# A minibinder against a Brevibacillus epimerase/dehydratase

The starting design was a 63-residue minibinder that laid a helix and a strand against an NAD-dependent epimerase/dehydratase family protein from Brevibacillus. All structures and binding effects here were computed, and only experiments could confirm them.

Target sequence: MGQQSLPGTILRLPMVYGPHDYQHRVYPYLQQMRDGRPFILLDEGFASWRWARSYVEDIAHAIYLVATDDRAKNQIYHVAKEQCLSMREWIERIGSVYGWDGKVMTAPSAELPTEWVPQIESKQHIQLDSAKIRRELGYTEQATAEESMRRTIVWELEHPP

Starting binder: MSDDEKEIKELLDMISKYLSKLLNDKLGKPRKKFLIIIETEDGEFAFALYYDKDDGKYSLKPI

Predicted starting complex, target first:
């Protein structure tokens, strides 16, 4: 839009997690933990792959800020948690909050069944820099990482796929 | 509905539950001409904020 600016805001979102995630991105790991597995085995490329994430209530808060603050007019913002976890770190957080005593283990792709190797470019991390919305609109997360994960886990266990 | 459209609808439904509560609880009024473009890896999607007087809820709906 290079002509007269629309009174809009562009918001780039990361992976959004939380209650009502009908893609159930947390559940596959949670299921293994609930089944009492002593380890979760990942493709090593996938385990090291980083993916920007935000909790749904924090995303709603970011949208609230851009919807109610004239400073957001004609601006572009990115939203994500400042810490961009790898898949291993993400699964370890799920396990920690759930109370799982197991370990995340890795193996090379060639040693795994094909269906266990996700279709991603594992060296191409997905990261977002949220400094602008934090600085300009006072955006901060409204829930801790632990609390947001706890709420997500509760929802996933109550609404399995 | 395409897979991309279904994923966007699910994301909007997820977000809208919390956004409506925030707007109502804080008594904040959205800007009169509020347009948001949400960028995903699958593309850009444009939404307007709607208010339903009958149920008192806000929602993000595609333009």
């Amino acid at each position: 839009m290079g002509q007269q600016s629309l009174p809009g805001t562009i918001l780039r979102l990361p992976m959004v997690y939380g209650p009502h995630d009908y893609q159930h991105r947390v559940y596959p790991y949670l299921q293994q933990m609930r089944d009492g597995r002593p380890f979760i085995l990942l493709d090593e490329g996938f385990a090291s792959w980083r993916w920007a994430r935000s909790y749904v209530e924090d995303i709603a808060h970011a949208i609230y800020l851009v919807a109610t603050d004239d400073r957001a007019k004609n601006q572009i913002y990115h939203v994500a948690k400042e810490q961009c976890l790898s898949m291993r770190e993400w699964i370890e957080r799920i396990g920690s909050v759930y109370g799982w005593d197991g370990k995340v283990m890795t193996a090379p792709s060639a040693e795994l069944p094909t269906e266990w190797v996700p279709q991603i470019e594992s060296k191409q991390h997905i990261q977002l820099d949220s400094a602008k919305i934090r600085r300009e609109l006072g955006y901060t997360e409204q829930a801790t990482a632990e609390e947001s994960m706890r709420r997500t886990i509760v929802w996933e266990l109550e609404h399995p796929p | 509905m395409s897979d991309d459209e279904k994923e966007i609808k699910e994301l909007l439904d997820m977000i809208s539950k919390y956004l409506s509560k925030l707007l109502n609880d804080k008594l904040g009024k959205p800007r009169k001409k509020f347009l948001i473009i949400i960028e995903t890896e699958d593309g850009e999607f444009a939404f307007a904020l709607y208010y339903d007087k009958d149920d008192g809820k806000y929602s993000l709906k595609p333009i």

The binder's first helix set L11 on target V16 and M14 against the target loop around H20, while I15, Y18, L19 and L22 covered the target helix from V56 to Y64. Binder R31 reached from a loop to the end of that helix, and the binder's first strand paired backbones with target T9, L11 and L13. Below, residues belong to the binder unless marked as the target's.

## The helix face and the adjoining loop

Under M14->Q/F34->A, predicted binding was worse. Q14 hydrogen-bonded to the backbone of target G18 and P19 but covered less surface than methionine, and A34 gave up most of the ring's contact with target V66 and A67. Either loss could have contributed.

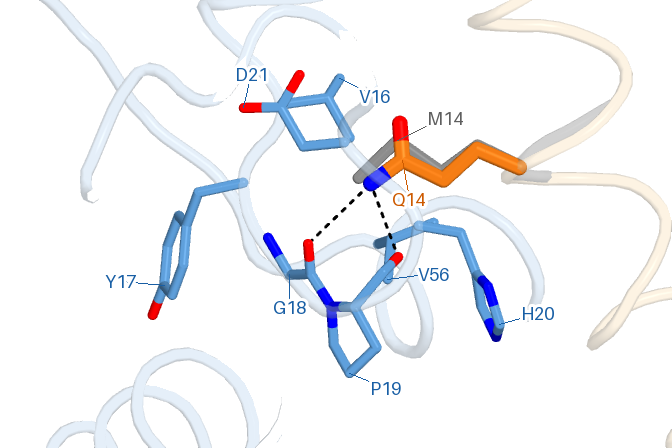
M14->Q beside target V16, G18, P19 and H20, with the old side chain gray, the new one orange and target residues blue. Only one of the repeated predictions is pictured each time, with dashes for its possible hydrogen bonds; only those that persist from model to model count as bonds in the text.

For G28->L/P30->V/I37->L, the predicted outcome was a large loss of affinity. L28 settled against target Y64 and V30 remained peripheral, but L37 lost the backbone hydrogen bonds to target T9 and L11. Disrupted strand pairing was a plausible cause.

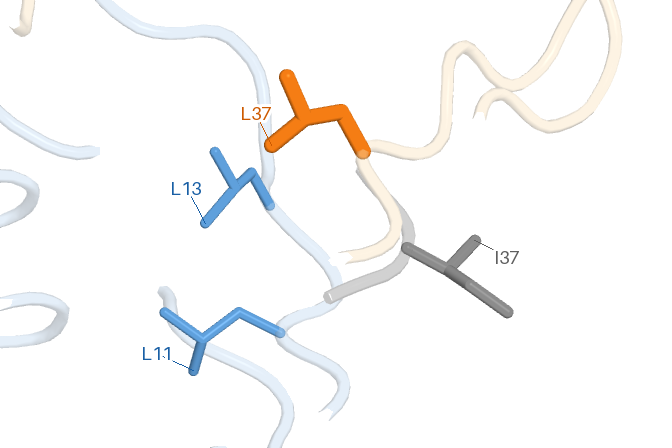
I37->L near target L11 and L13, with the old binder laid onto the new pose.

Swapping in L11->R/L22->M/L35->M left a much weaker predicted binder. R11 traded a hydrophobic contact with target V16 for a position near target R25, where like charges probably repelled. M22 shifted from target Y64 toward target E57, and M35 lost contact with target G8.

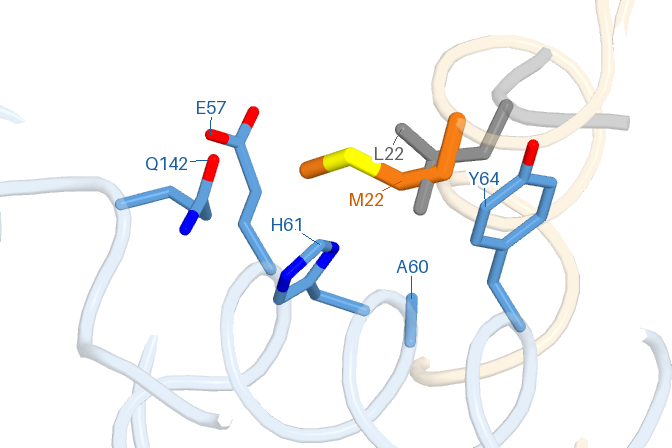
L22->M among target E57, A60, H61 and Y64.

The L22->I variant was expected to bind less well than the working design, still the starting sequence. Isoleucine touched target A60, H61 and Y64 just as leucine had, and E39 gained a salt bridge to target R12, so the contacts did not explain the decline.

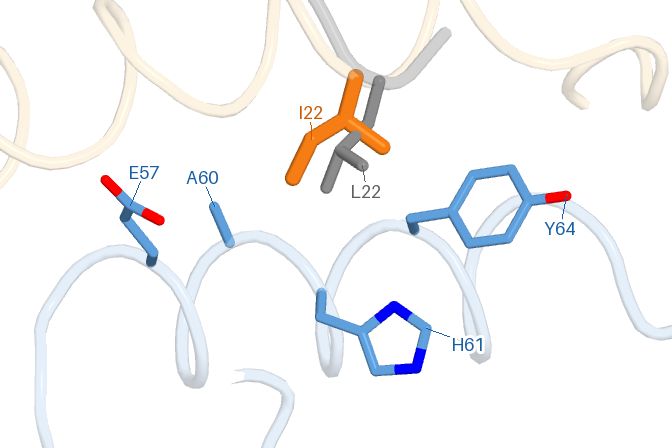
L22->I against target A60, H61 and Y64.

After Y18->F/R31->K/I36->L, the binder showed a loss in modelled affinity. F18 added contacts with target P19 and H20, and L36 kept its predecessor's partners. K31, however, held none of arginine's hydrogen bonds to target T9, V66 and A67, perhaps because lysine's single amine cannot bridge acceptors as a guanidinium group does.

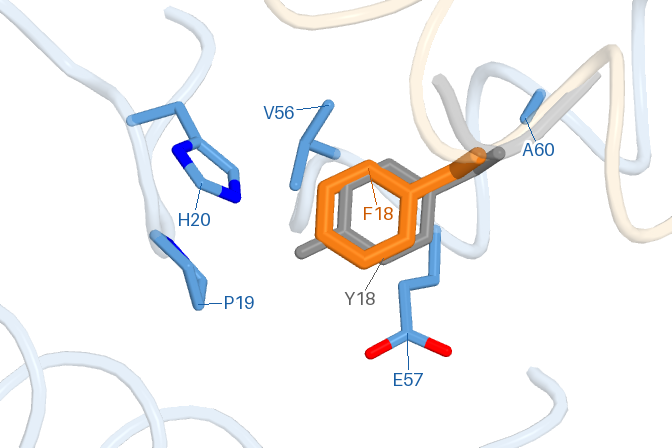
Y18->F beside target P19, H20, V56 and E57.

Under R31->M alone, computed binding was worse. Methionine rested on target A67 but made none of the hydrogen bonds, suggesting that arginine's polar network helped anchor the starting design.

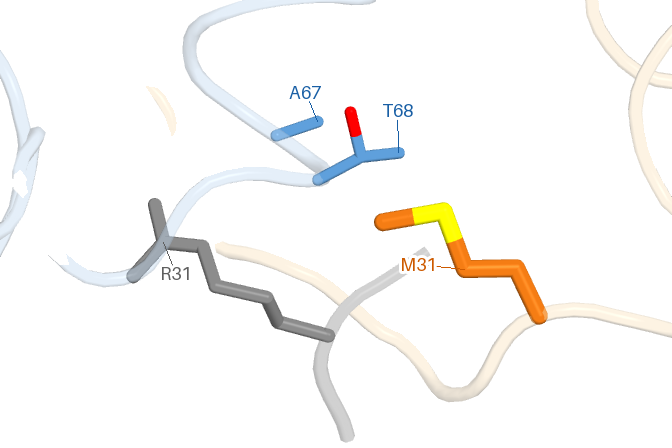
R31->M near target A67 and T68, with the old binder laid onto the new pose.

## The paired strand and its flanking loops

For E10->Q/L22->I/I37->T, the prediction was a gain of affinity, and all three changes entered the working design. Q10 only grazed target Y22 and Q23, and I22 lost target H61. T37, β-branched like isoleucine and suited to a strand, preserved the backbone pairing. E39 gained the salt bridge to target R12, but weaker variants had also formed it, so the source of the gain was unclear.

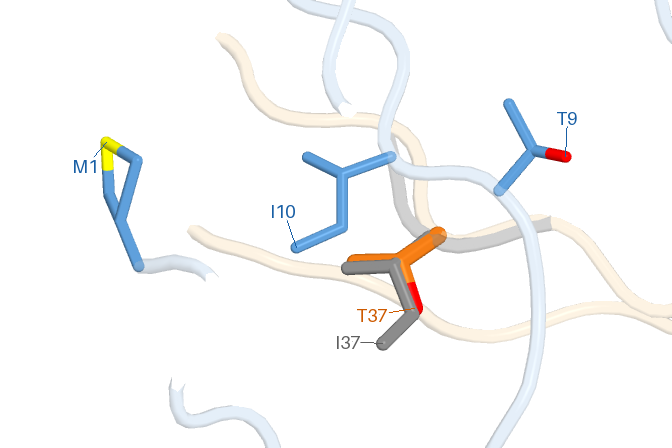
I37->T beside target M1, T9 and I10.

Swapping in D42->F made a stronger predicted binder, and the change was kept. Aspartate had lacked a steady partner, whereas phenylalanine lay against target Q23, and neighbouring E41 formed a salt bridge with target R25. The ring probably helped draw this loop into the interface.

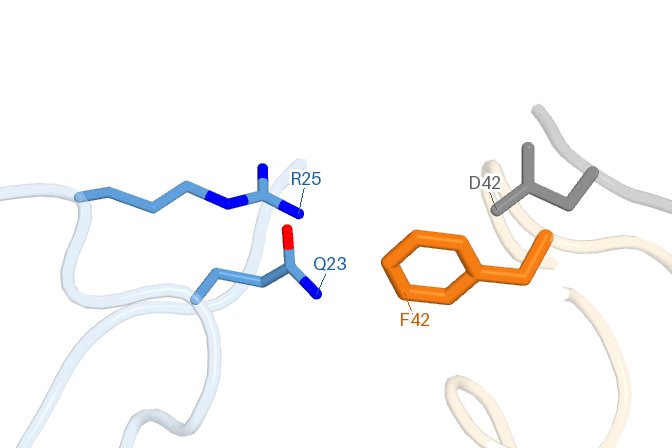
D42->F near target Q23 and R25.

The K6->L/R31->H/E44->K variant was predicted to associate less readily than the working design. L6 stayed out of the interface and K44 only brushed target Q3. The likeliest cost was at H31, which lost arginine's whole network, by then including the backbone of target D69.

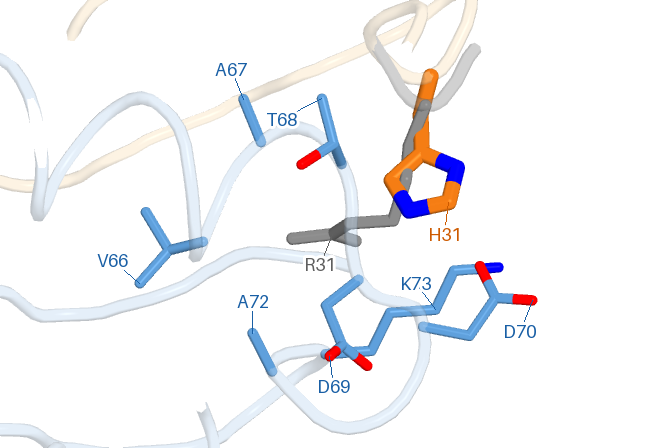
R31->H near target V66, A67, D69 and D70.

After Q10->E/L19->R/R31->K, predicted affinity fell steeply. The binder could not be placed reliably, so its new contacts were unknown. L19 had lain against target I63 and Y64, where a charge would plausibly be costly, and the R31 anchor had been replaced as well.

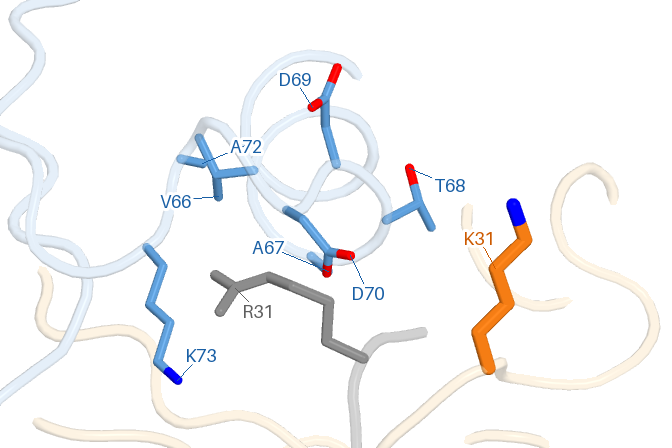
R31->K near target V66, A67, D69 and D70, with the variant laid onto the earlier design's pose.

## The hydrophobic centre and its borders

Under L11->N, modelled binding was far worse. Leucine had sat against target V16, which the polar asparagine scarcely reached, and the bridge from E41 to target R25 disappeared. Together with the earlier arginine variant, this suggested that position 11 needed a hydrophobic side chain.

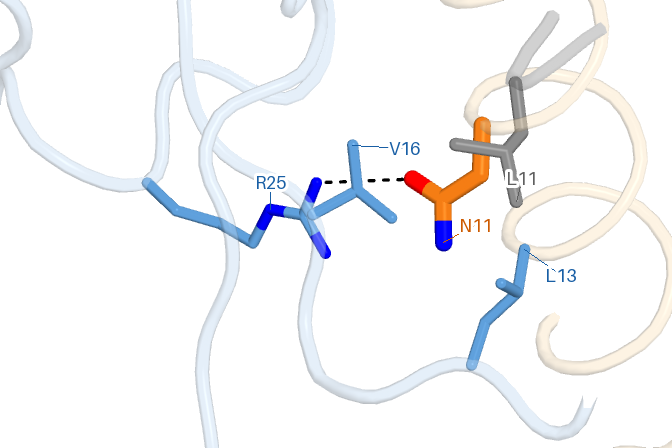
L11->N beside target L13, V16 and R25.

For M14->Q/R31->M/L60->F, the computed outcome was higher affinity, and all three changes were carried forward. F60 made firm contact with target I63, which leucine had only skimmed. Q14 exchanged some packing for hydrogen bonds to the backbone of target G18 and P19, while M31 gave up arginine's network. Since the first two changes had appeared in weaker variants, the larger side chain at 60 was a tempting explanation, but it was never tested alone and the background had changed.

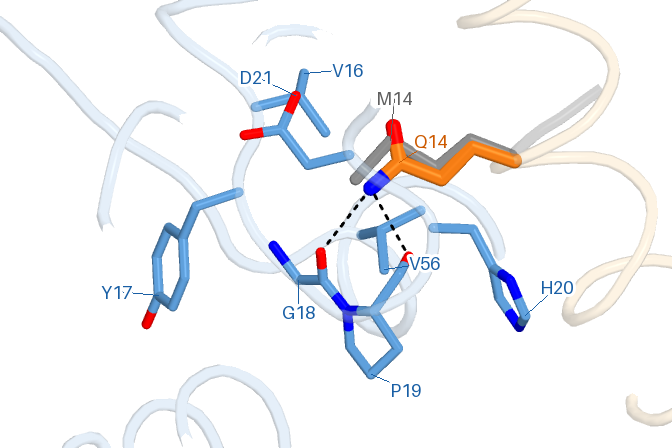
M14->Q beside target G18, P19, H20, D21 and V56.

Swapping in L19->F left the binder far weaker in the prediction. Both side chains touched target A60, I63 and Y64, so the contacts gave no clear reason. The rigid ring may have fitted poorly between the two helices.

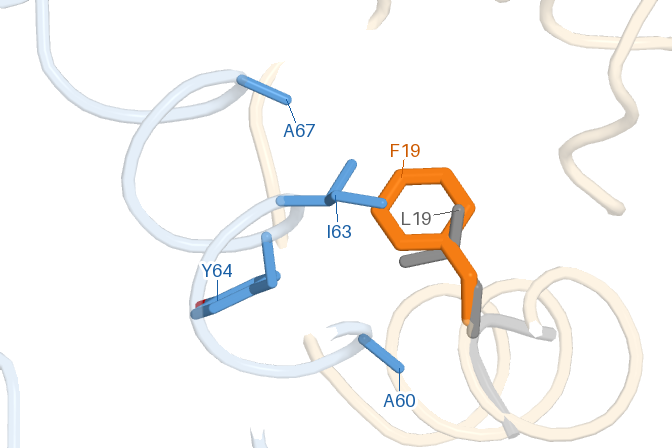
L19->F against target A60, I63, Y64 and A67.

The L27->N/T37->I variant was expected to bind much less well than the working design. N27 lost a glancing contact with target Y64, I37 kept the strand pairing, and I36 slipped off target L11. These modest shifts did not account for so large a drop.

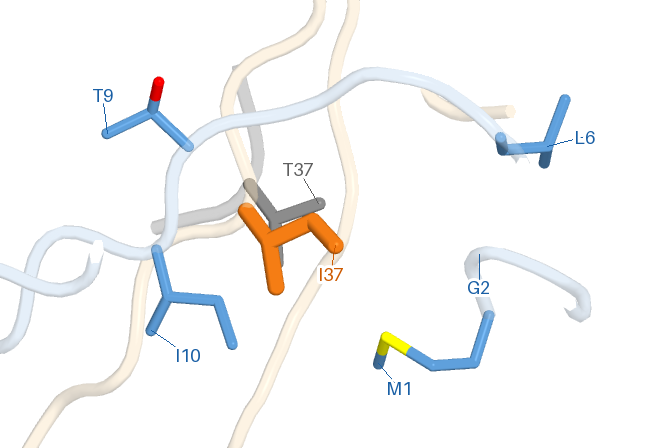
T37->I near target L6, T9 and I10.

## The target's loop and the strand edge

After Y18->F/N24->K, the binder gained predicted affinity, and both changes joined the working design. F18 kept target V56 and E57 and added target P19 and H20, as it had before, perhaps nestling closer without the hydroxyl. Position 24 made no steady contact either way, while E7 gained hydrogen bonds to target Y22. Neither change was tested by itself.

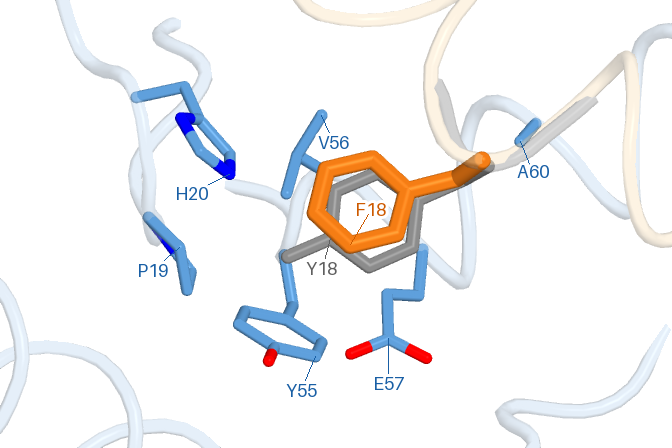
Y18->F among target P19, H20, V56 and E57.

Under Q14->H, predicted binding was much worse. Histidine still touched target H20 and V56 but lost the hydrogen bond to the backbone of target P19, and E7 lost its bonds to target Y22. The ring probably could not position a donor as flexible glutamine had.

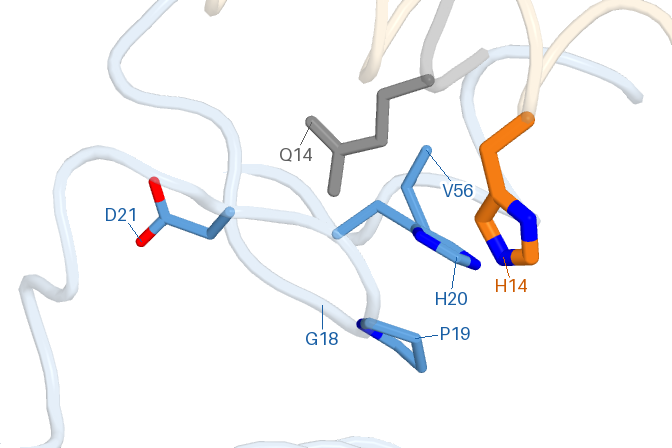
Q14->H beside target P19, H20 and V56.

For F34->K, predicted affinity was about unchanged, and the working design kept F34. Lysine gave up packing with target V66 but bonded to the backbone of target A67 and formed a salt bridge with target D70. Polar contacts apparently compensated for the missing ring.

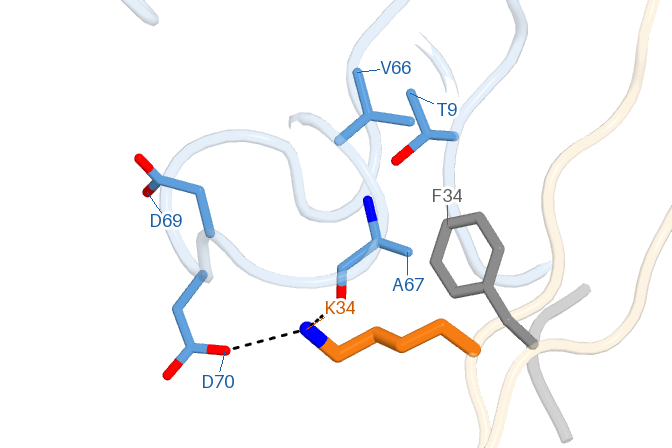
F34->K near target V66, A67 and D70.

Swapping in Q10->Y/T37->Q/E44->V produced a far weaker predicted binder. Y10 stayed on target Y22, Q37 kept the strand pairing, and V44 lost only faint contacts. The damage may have been indirect: E7 lost its bonds to target Y22 and lay near the like-charged target D21, while Q14 lost its bond to target P19.

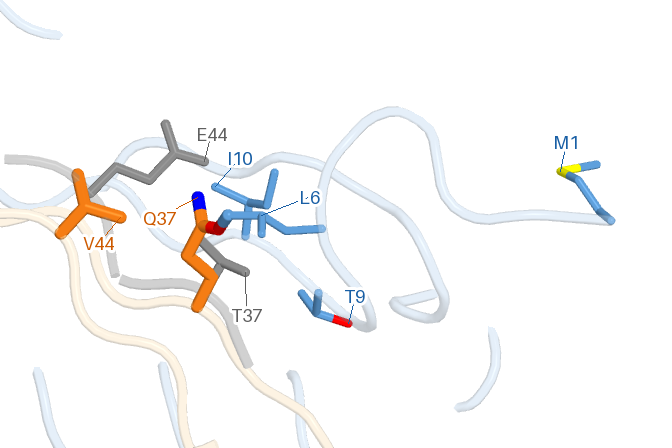
T37->Q/E44->V near target M1, L6, T9 and I10.

## What the target wants from a binder

The best design overall emerged from the Y18->F/N24->K variant and was predicted to bind far better than the start, with a confidently modelled interface. It carried E10->Q/M14->Q/Y18->F/L22->I/N24->K/R31->M/I37->T/D42->F/L60->F.

Final binder: MSDDEKEIKQLLDQISKFLSKILKDKLGKPMKKFLITIETEFGEFAFALYYDKDDGKYSFKPI

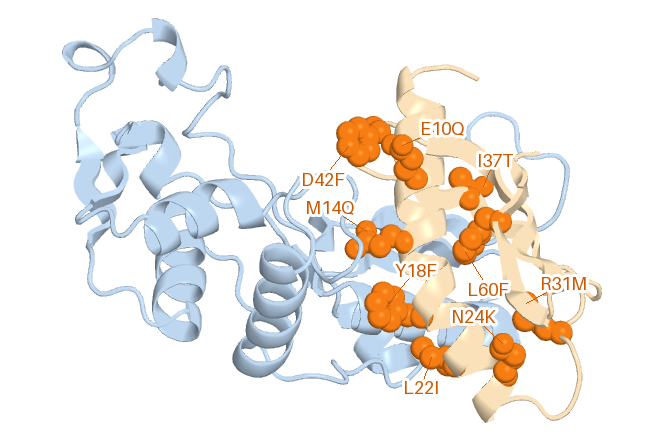
The final complex, with the target pale blue, the binder pale orange and side chains that differ from the start as orange spheres.

The predictions favored a hydrophobic helix face, with leucine at 11 against target V16, leucine at 19 against target A60, I63 and Y64, and phenylalanine at 18 spanning the target's loop and helix. Beside it, they favored a strand paired with target T9, L11 and L13, carrying threonine at 37. Phenylalanine at 42 helped on its own, although its contact with target Q23 did not persist. Q14 bonded to the target's loop backbone, F60 covered target I63, and E39 and E41 met target R12 and R25. Support for Q14, F18, T37 and F60 came largely from combined changes, making it less certain.

The predictions disfavored polar or charged residues at 11, a ring or probably a charge at 19, histidine at 14, and disruption of the strand pairing. The rim allowed more choice: position 34 accepted phenylalanine or lysine, and arginine at 31, though costly to replace alone, could be given up alongside other changes.